A tyrosine on a helix of the target, a bacterial antitoxin, stood out at this binding site, with leucines on one side and basic residues on the other. The binder was a helical minibinder of 82 residues. All structures and binding effects here were computed, and only experiments could confirm them.

Target: MEKLSYRNKDTDKKDTVQAGKREEENLKKEDLLNIRLSRELKKYINNIEFENLLTPSESDLTLSGFLNNKLLIVYTIRKGIPYSIFALIKDYTPFSLTDWAEYLNISGKSLTRYSQSDKFFKPIHTEKIIELAEVTNLGLEVFGDDNKFKLWLETPNYALGNQKPFELLKDSYGKEMVMGELTRIDQGILL

Starting binder: MEEMSEDEIEKLAKKLIRMFKQGQENGDNTLEAVEKILEKLPESQLKKMAKYLKKYDSFDTILLAMIVKDFIKRIEDDDDDD

Computed backbone of the complex, before any changes:
């Protein structure tokens, strides 16, 4: 899945100096996400080599690859994730921080506290975060455009009982309905 | 066998990574089997394995590294109970 959008999120040394022309942003939004994801995962295994993470062509560690590794997902849910990985997913998805607090069924204050601590999200919250990353990954693949996917999420959908997909994502049953509809759209199957 | 050489540690790590890859392909949950093998290793050998794993770029390697790091932390926490 590929998405072309500007996102300048912001650790100090993301620039590549040697790639010919350097612009304000030489990387697709998704490529920047994958670089940051790889860096955060390597920090957890004490394997931080900053220079190895400067370009996406030097890393096969993608969000899609993470989401497709079932044993890693099982282990990650058990362990929980830190706010830094949540923040990467949050910035990738079309949901505001307020939306996320609602989806996770915690207060905005509790969510802010995670950002200020070494505390890992509990397994139930981690599972929801991963679920919404999956929905976003498939949705962006289906629509190819952030704005089209966001509009779809906010539009009552006849195949989903005239409910907004955005509202259905509040629980796991609704999430499965949304995933099913995205899959049908992707496969070109008419209901 | 008390302490494995660096070559033996690397071979074990590759075997465990292959177990994860095979489990993913076959639908088998190999986490418990891998954890059972790792819990028999002393801290020094777990640290050697972690060092070997830092250069890998696959998610199966990252999974193994996360588990190894957790075992190292458990051992270090137990030592602090002294």
């Amino acid at each position: 899945m590929e998405k072309l959008s500007y996102r300048n999120k912001d650790t100090d040394k993301k620039d590549t100096v040697q790639a010919g022309k350097r612009e304000e942003e030489n990387l697709k939004k998704e490529d920047l996400l994958n670089i940051r994801l790889s860096r955060e995962l390597k920090k957890y295994i004490n394997n931080i080599e900053f220079e190895n993470l400067l370009t996406p062509s030097e890393s096969d560690l993608t969000l899609s690859g993470f989401l497709n590794n079932k044993l890693l997902i099982v282990y990650t849910i058990r362990k929980g994730i830190p706010y830094s990985i949540f923040a990467l997913i949050k910035d990738y998805t079309p949901f505001s921080l307020t939306d996320w607090a609602e989806y996770l069924n915690i207060s905005g204050k509790s969510l802010t506290r995670y950002s200020q601590s070494d505390k890992f999200f509990k397994p139930i919250h981690t599972e929801k975060i991963i679920e919404l990353a999956e929905v976003t990954n498939l949705g962006l693949e289906v629509f190819g455009d952030d704005n089209k996917f966001k509009l779809w999420l906010e539009t009552p959908n006849y195949a989903l009982g005239n409910q907004k997909p955005f509202e259905l994502l509040k629980d796991s049953y609704g999430k499965e309905m949304v995933m099913g509809e995205l899959t049908r759209i992707d496969q070109g199957i008419l209901l | 066998m008390e302490e494995m050489s660096e070559d033996e540690i690397e071979k074990l790590a590759k075997k465990l990574i292959r177990m994860f890859k095979q489990g993913q392909e076959n639908g088998d949950n190999t986490l418990e089997a891998v954890e059972k093998i790792l819990e028999k290793l002393p801290e020094s050998q777990l640290k050697k394995m972690a060092k070997y794993l830092k250069k890998y770029d696959s998610f199966d390697t990252i999974l193994l590294a996360m588990i190894v790091k957790d075992f190292i932390k458990r051992i270090e926490d137990d030592d602090d109970d002294d």

That tyrosine, target Tyr75, met Leu63, Met66, Ile67 and Asp70 of the binder's fourth helix. Binder Gln24 and Leu31 reached target Leu71 from the first and second helices. This design served as the first lead, and each mutant was made from the current lead.

## Mutant 1

With serine 58 to tryptophan and aspartate 70 to methionine in place, the binder was predicted to bind far worse. Loop residue Ser58 had only grazed target Leu61, but Asp70 had hydrogen-bonded to target Tyr75 and formed a salt bridge with Lys79. Methionine could supply neither bond, a plausible cost, although no reliable pose emerged.

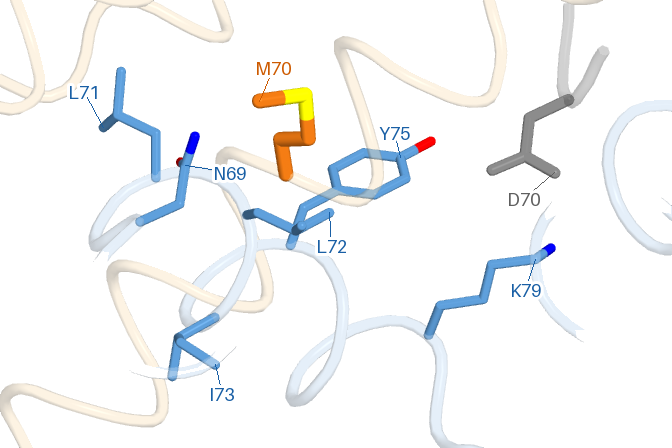
Aspartate 70 to methionine, overlaid on the lead's pose, with the old side chain gray, the new one orange and target residues, including Tyr75 and Lys79, blue. Each close-up shows one of several predicted models, with close polar atoms joined by dashes; the text follows the consensus of the predictions, so the two can differ.

## Mutant 2

Modelling suggested that leucine 63 to arginine with lysine 69 to glutamate greatly loosened binding. Leu63 had nestled among target Leu71, Leu72 and Tyr75, whereas Lys69 only brushed target Tyr44 and Asn46. The mutant could not be placed confidently, perhaps because arginine brought charge into a hydrophobic patch.

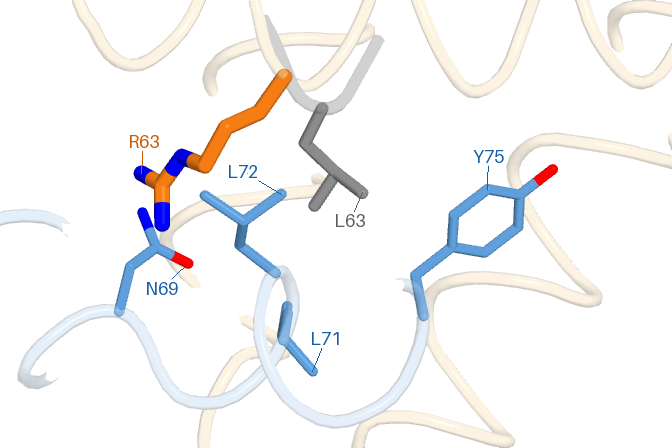
Leucine 63 to arginine, overlaid on the lead's pose beside target Leu71, Leu72 and Tyr75.

## Mutant 3

Predicted binding after lysine 54 to leucine, isoleucine 62 to valine and aspartate 70 to tyrosine was much weaker, with no dependable pose. Lys54 had lacked a steady partner. Valine shortened a side chain resting on target Leu41 and Leu61, and tyrosine removed the charge facing target Lys79; either could have mattered.

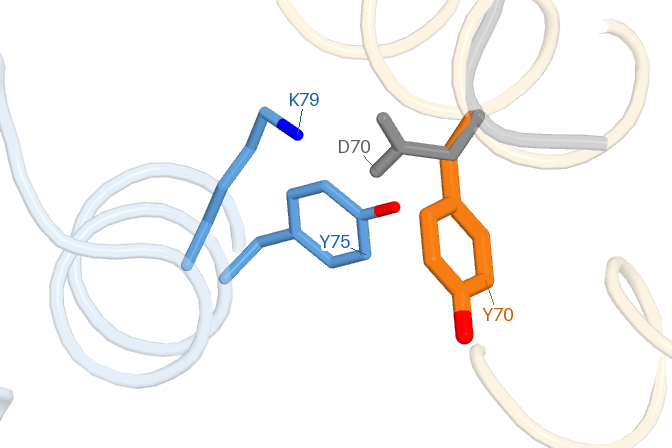
Aspartate 70 to tyrosine, overlaid on the lead's pose beside target Tyr75 and Lys79.

## Mutant 4

Following phenylalanine 20 to methionine, glutamate 35 to arginine and aspartate 57 to leucine, computed binding was severely impaired. The original residues had only skimmed the target: Phe20 at Leu71, Glu35 at Tyr75 and Arg78, and Asp57 at Leu61. Such light contacts did not explain the loss of a credible pose.

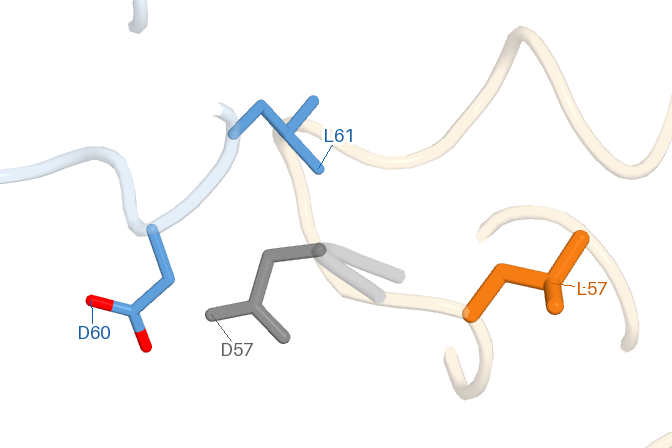
Aspartate 57 to leucine, overlaid on the lead's pose near target Asp60 and Leu61.

## Mutant 5

The mutant carrying aspartate 57 to isoleucine, aspartate 60 to tyrosine and methionine 66 to serine was predicted to bind far less strongly. Its placement was uncertain. Beyond Asp57's light touch on target Leu61, it may have forfeited binder Asp60's hydrogen bond to target Asn69 and Met66's packing against target Tyr75.

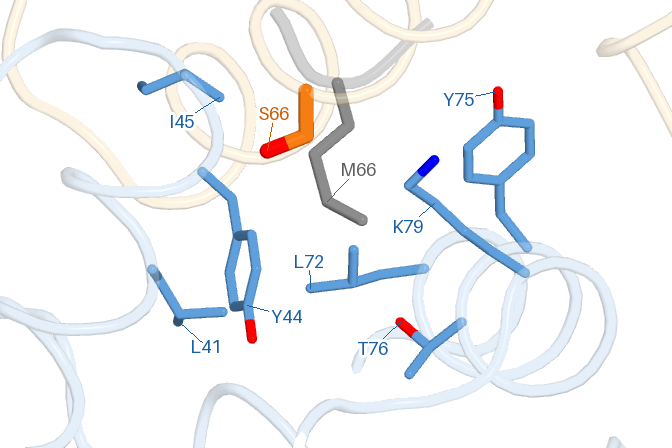
Methionine 66 to serine, overlaid on the lead's pose near target Tyr44, Ile45 and Tyr75.

## Mutant 6

With lysine 51 to arginine and isoleucine 67 to methionine in place, the binder was predicted to bind better. Position 51, in the third helix, had no lasting target contact before or after. Met67 lay against target Tyr75, as isoleucine had. Elsewhere, binder Asp28 gained a salt bridge to target Arg78, and Thr30 settled against target Leu71. The flexible, unbranched methionine may have eased the fit, but neither mutation was tested alone. Both were carried forward in the new lead.

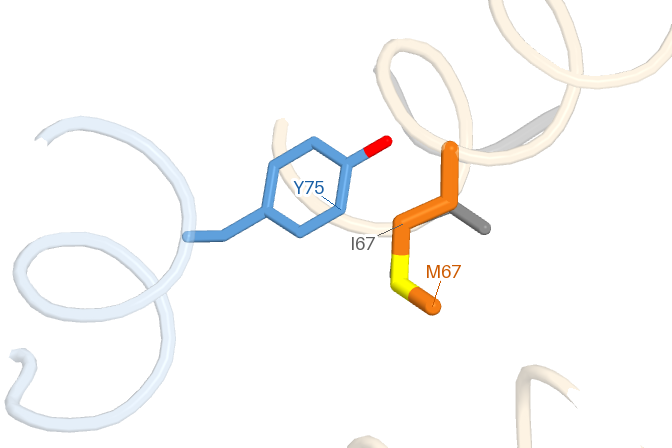
Isoleucine 67 to methionine beside target Tyr75.

## Mutant 7

Modelling suggested that leucine 31 to glutamate, glutamate 35 to alanine and alanine 65 to lysine loosened binding drastically, leaving no trustworthy pose. Glu35 had been marginal, but Leu31 had covered target Leu71, Val74 and Tyr75, and Ala65 had met target Ile45. Charges probably suited these nonpolar surfaces poorly.

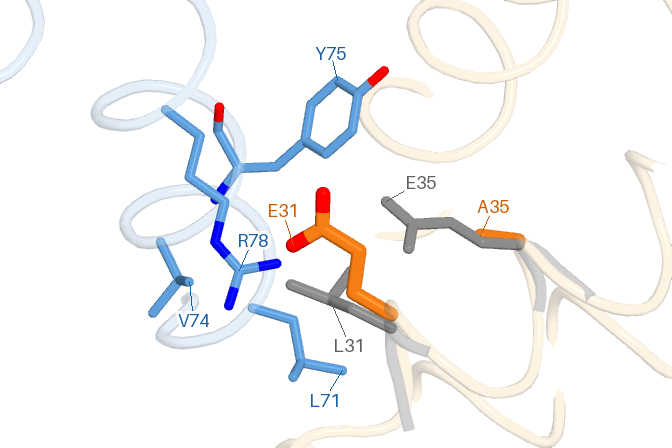
Leucine 31 to glutamate and glutamate 35 to alanine, overlaid on the lead's pose near target Leu71, Val74, Tyr75 and Arg78.

## Mutant 8

Expected binding after aspartate 28 to serine, isoleucine 62 to valine and leucine 63 to phenylalanine was much weaker. Serine removed the charge paired with target Arg78, and valine trimmed the side chain facing target Leu61. Phenylalanine, though hydrophobic, may have crowded target Leu71, Leu72 and Tyr75, but no reliable pose showed this.

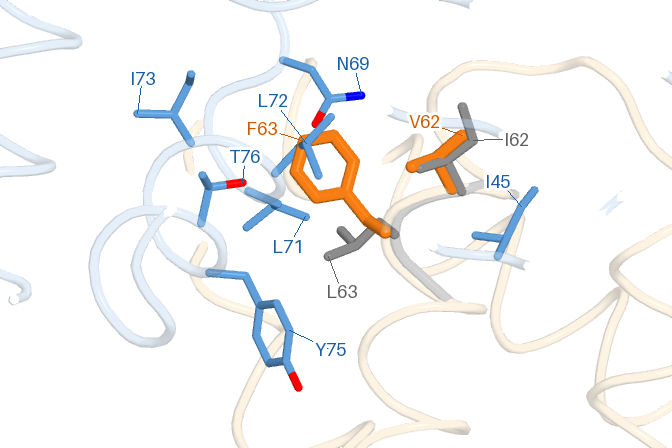
Leucine 63 to phenylalanine and isoleucine 62 to valine, overlaid on the lead's pose near target Ile45, Leu71, Leu72 and Tyr75.

## Mutant 9

Following glycine 27 to serine, aspartate 60 to tyrosine and leucine 63 to glutamine, predicted binding fell sharply and the pose was unresolved. Gly27 had scarcely reached target Leu71. More plausibly, bulky tyrosine disrupted the hydrogen bond to target Asn69, or polar glutamine matched the target's leucines badly.

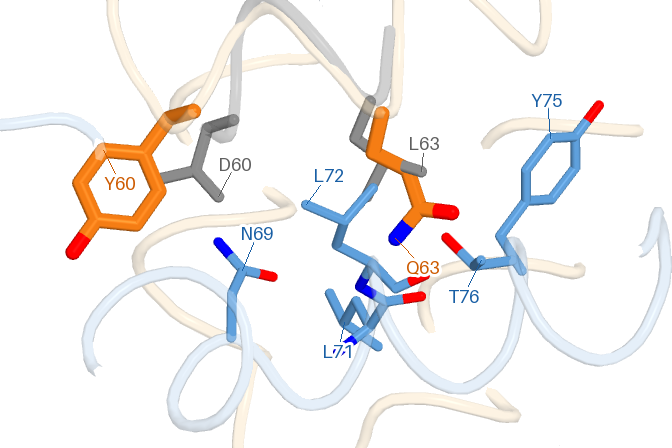
Leucine 63 to glutamine and aspartate 60 to tyrosine, overlaid on the lead's pose near target Asn69, Leu71, Leu72 and Tyr75.

## Mutant 10

The mutant combining phenylalanine 20 to arginine, serine 58 to alanine and phenylalanine 59 to tyrosine was computed to bind far less strongly, without a convincing pose. Ser58 had been peripheral. Phe20 had leaned on target Leu71, and Phe59 had covered a patch including target Leu41, Leu61, Phe66 and Leu72. Burying a charge or a hydroxyl there may have been costly.

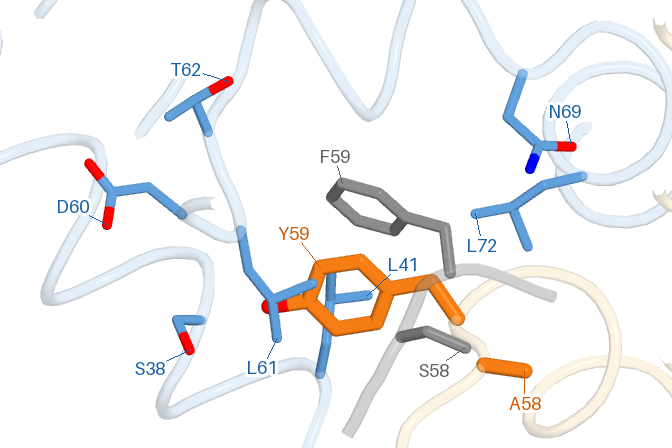
Phenylalanine 59 to tyrosine and serine 58 to alanine, overlaid on the lead's pose near target Leu41, Leu61, Asn69 and Leu72.

## Mutant 11

With glycine 23 to valine, glutamate 35 to valine and methionine 66 to leucine in place, predicted binding was far worse. Gly23 had grazed target Leu71 and Glu35 target Tyr75, while Met66 had rested on target Tyr44 and Tyr75. Valine may not have fitted in glycine's place, but without a dependable pose the cause stayed open.

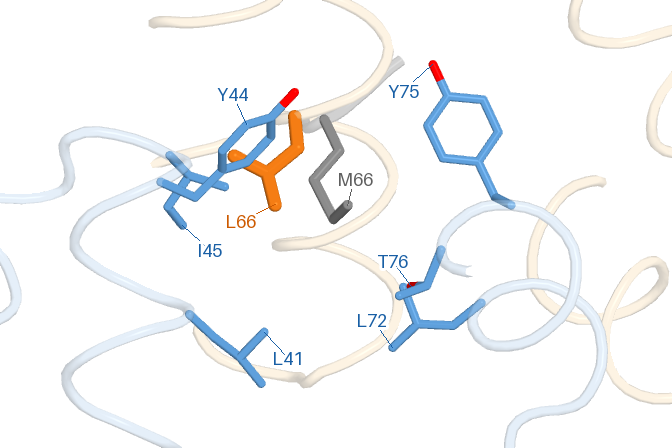
Methionine 66 to leucine, overlaid on the lead's pose near target Leu41, Tyr44 and Tyr75.

## Mutant 12

The modelled complex suggested that glycine 27 to proline with methionine 66 to leucine left binding about unchanged. Pro27 pressed against target Leu71 and Val74, while Leu66 traded methionine's packing for a backbone hydrogen bond to target Tyr75. Binder Glu25 gained a salt bridge to target Lys70, but Gln24 and Asp70 lost hydrogen bonds to target Leu71 and Tyr75 respectively, and Phe59 left target Asn69. Gains and losses may have cancelled, and the current lead stayed.

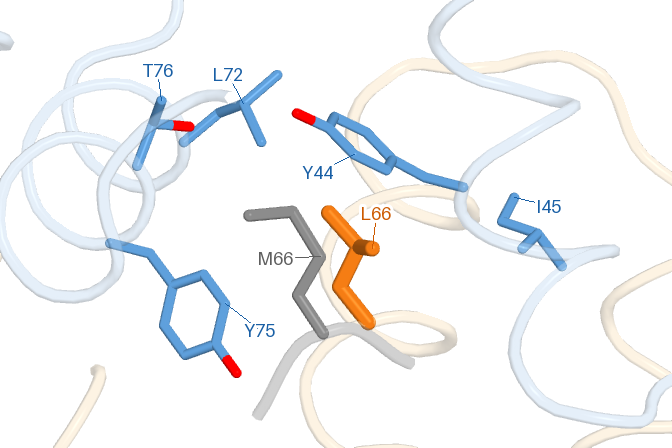
Methionine 66 to leucine among target Tyr44, Ile45, Leu72, Tyr75 and Thr76.

## Mutant 13

Computed binding after phenylalanine 20 to methionine, lysine 54 to arginine and isoleucine 62 to leucine was much weaker. Met20 still met target Leu71. Lys54 had lain against target Asn46 and Asn47, but arginine only brushed Asn46, and position 62 shifted from target Leu61 to Leu41 and Ile45. Binder Gln24 lost its hydrogen bonds to the target backbone at Lys70 and Leu71, and Asp28 its salt bridge, suggesting that conservative changes had unsettled the wider interface.

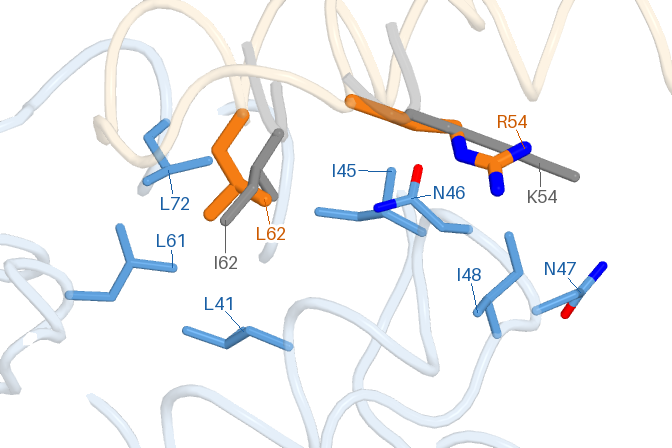
Lysine 54 to arginine and isoleucine 62 to leucine near target Leu41, Ile45, Asn46, Asn47 and Leu61.

## Mutant 14

Following serine 58 to glycine and alanine 65 to isoleucine, the complex showed essentially unchanged predicted binding. Gly58 gave up a faint contact with target Leu61, and the larger Ile65 touched target Ile45 less than alanine had. Binder Asp57 lost a salt bridge to target Lys42 and approached target Ser57 and the like-charged Asp60. This edge appeared tolerant, but neither mutation was kept.

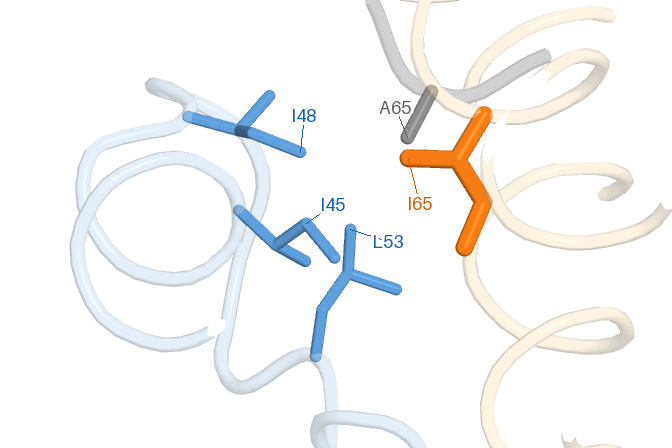
Alanine 65 to isoleucine near target Ile45, Ile48 and Leu53.

## Mutant 15

The mutant with methionine 66 to leucine and glutamate 76 to isoleucine was predicted to bind far less strongly and could not be placed reliably. The contacts did not explain this: Glu76 had no steady target partner, and losing Met66's packing against target Tyr44 and Tyr75 had been tolerated in mutant 12.

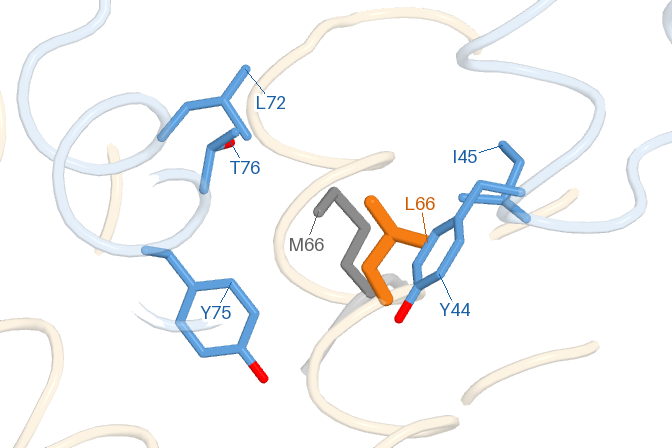
Methionine 66 to leucine, overlaid on the lead's pose near target Tyr44, Leu72 and Tyr75.

## Mutant 16

With aspartate 57 to proline, phenylalanine 59 to serine and aspartate 60 to asparagine in place, the binder was predicted to bind better. Pro57 sat against target Lys42 and Glu58, replacing a salt bridge to Lys42 and contact with Leu61. Ser59 exchanged phenylalanine's broad packing for hydrogen bonds to target Asp60 and Asn69. Binder Asn60 kept the bond to target Asn69, while binder Asp28 lost its salt bridge.

Removing negative charge near target Glu58 and Asp60 may have helped, as may stiffening the loop with proline, but no mutation was isolated. All three passed into the new lead.

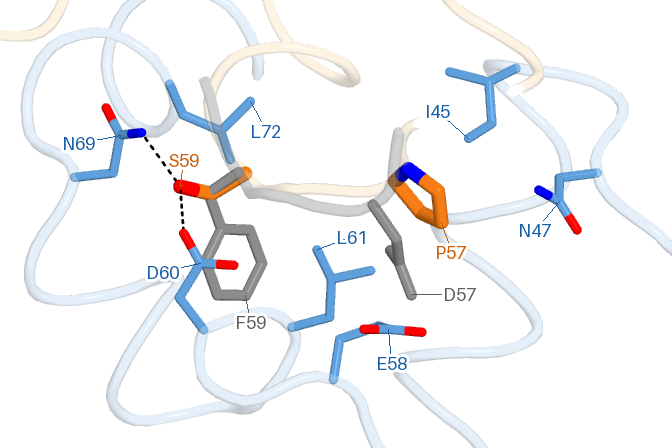
Phenylalanine 59 to serine and aspartate 57 to proline near target Glu58, Asp60, Leu61 and Asn69.

## Mutant 17

The modelled complex suggested that lysine 21 to alanine, aspartate 28 to glutamate and methionine 66 to leucine loosened binding. Position 21 stayed out of steady contact, Glu28 restored the salt bridge to target Arg78, and Leu66 added target Ile45 to its tyrosine partners. However, Ser59 lost its bonding to target Asp60, Pro57 moved from target Lys42 to target Ser59, and binder Arg74 neared the like-charged target Lys79. These shifts may have outweighed the gains.

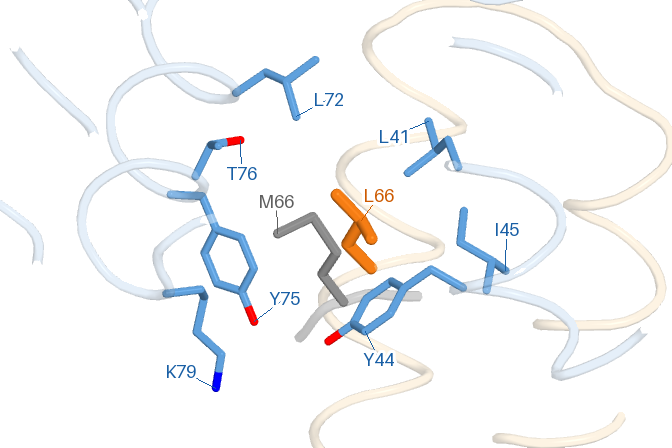
Methionine 66 to leucine near target Tyr44, Ile45, Tyr75 and Lys79.

## Mutant 18

Predicted binding after phenylalanine 20 to isoleucine, valine 34 to isoleucine and glutamate 43 to lysine was much weaker. Positions 34 and 43 made no steady contact in either form. Ile20 hardly reached target Leu71, Thr30 slipped off that leucine, and Gln24 lost its bonds to the target backbone. The phenylalanine ring may have braced this region.

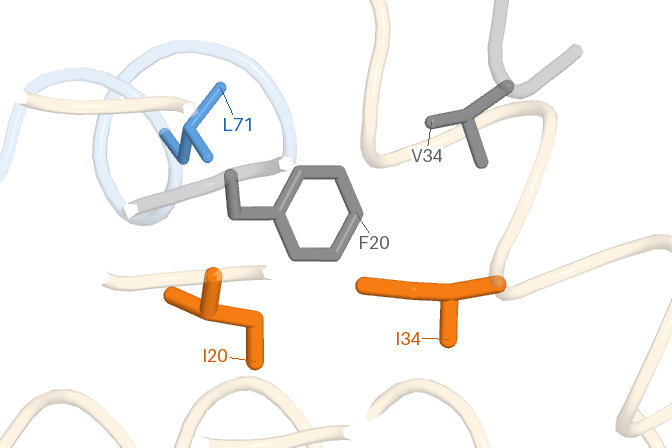
Phenylalanine 20 to isoleucine and valine 34 to isoleucine, with target Leu71.

## The resulting design

Mutant 16 was the best overall and was predicted to bind far better than the start. It carried Arg51 and Met67 from mutant 6, together with Pro57, Ser59 and Asn60.

Final binder: MEEMSEDEIEKLAKKLIRMFKQGQENGDNTLEAVEKILEKLPESQLKKMARYLKKYPSSNTILLAMMVKDFIKRIEDDDDDD

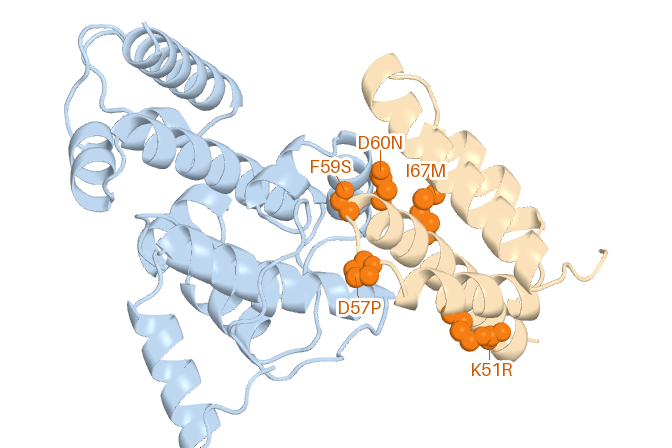
The final complex, with the target pale blue, the binder pale orange and side chains that differ from the start as orange spheres.

## What the target wanted

Because mutations always came in groups, preferences at single positions remained inferences. The predictions favored nonaromatic, hydrophobic side chains around target Leu71, Leu72 and Tyr75, supplied by binder Leu31, Leu63, Met66 and Met67, with Ile62 against target Leu41 and Leu61. They also favored an aromatic Phe20 on target Leu71, the amide of Gln24 bonding to the adjacent target backbone, and an acidic Asp70 facing target Tyr75 and Lys79. Near the target's acidic loop and Asn69, they preferred the uncharged combination of Pro57, Ser59 and Asn60, even at the price of hydrophobic contact.

The changes to avoid, on these predictions, were charge at binder position 31, charged, polar or aromatic replacements for Leu63, tyrosine at 60, and replacement of Phe20, Ile62 or Asp70. An extra salt bridge at the rim did not guarantee better predicted binding.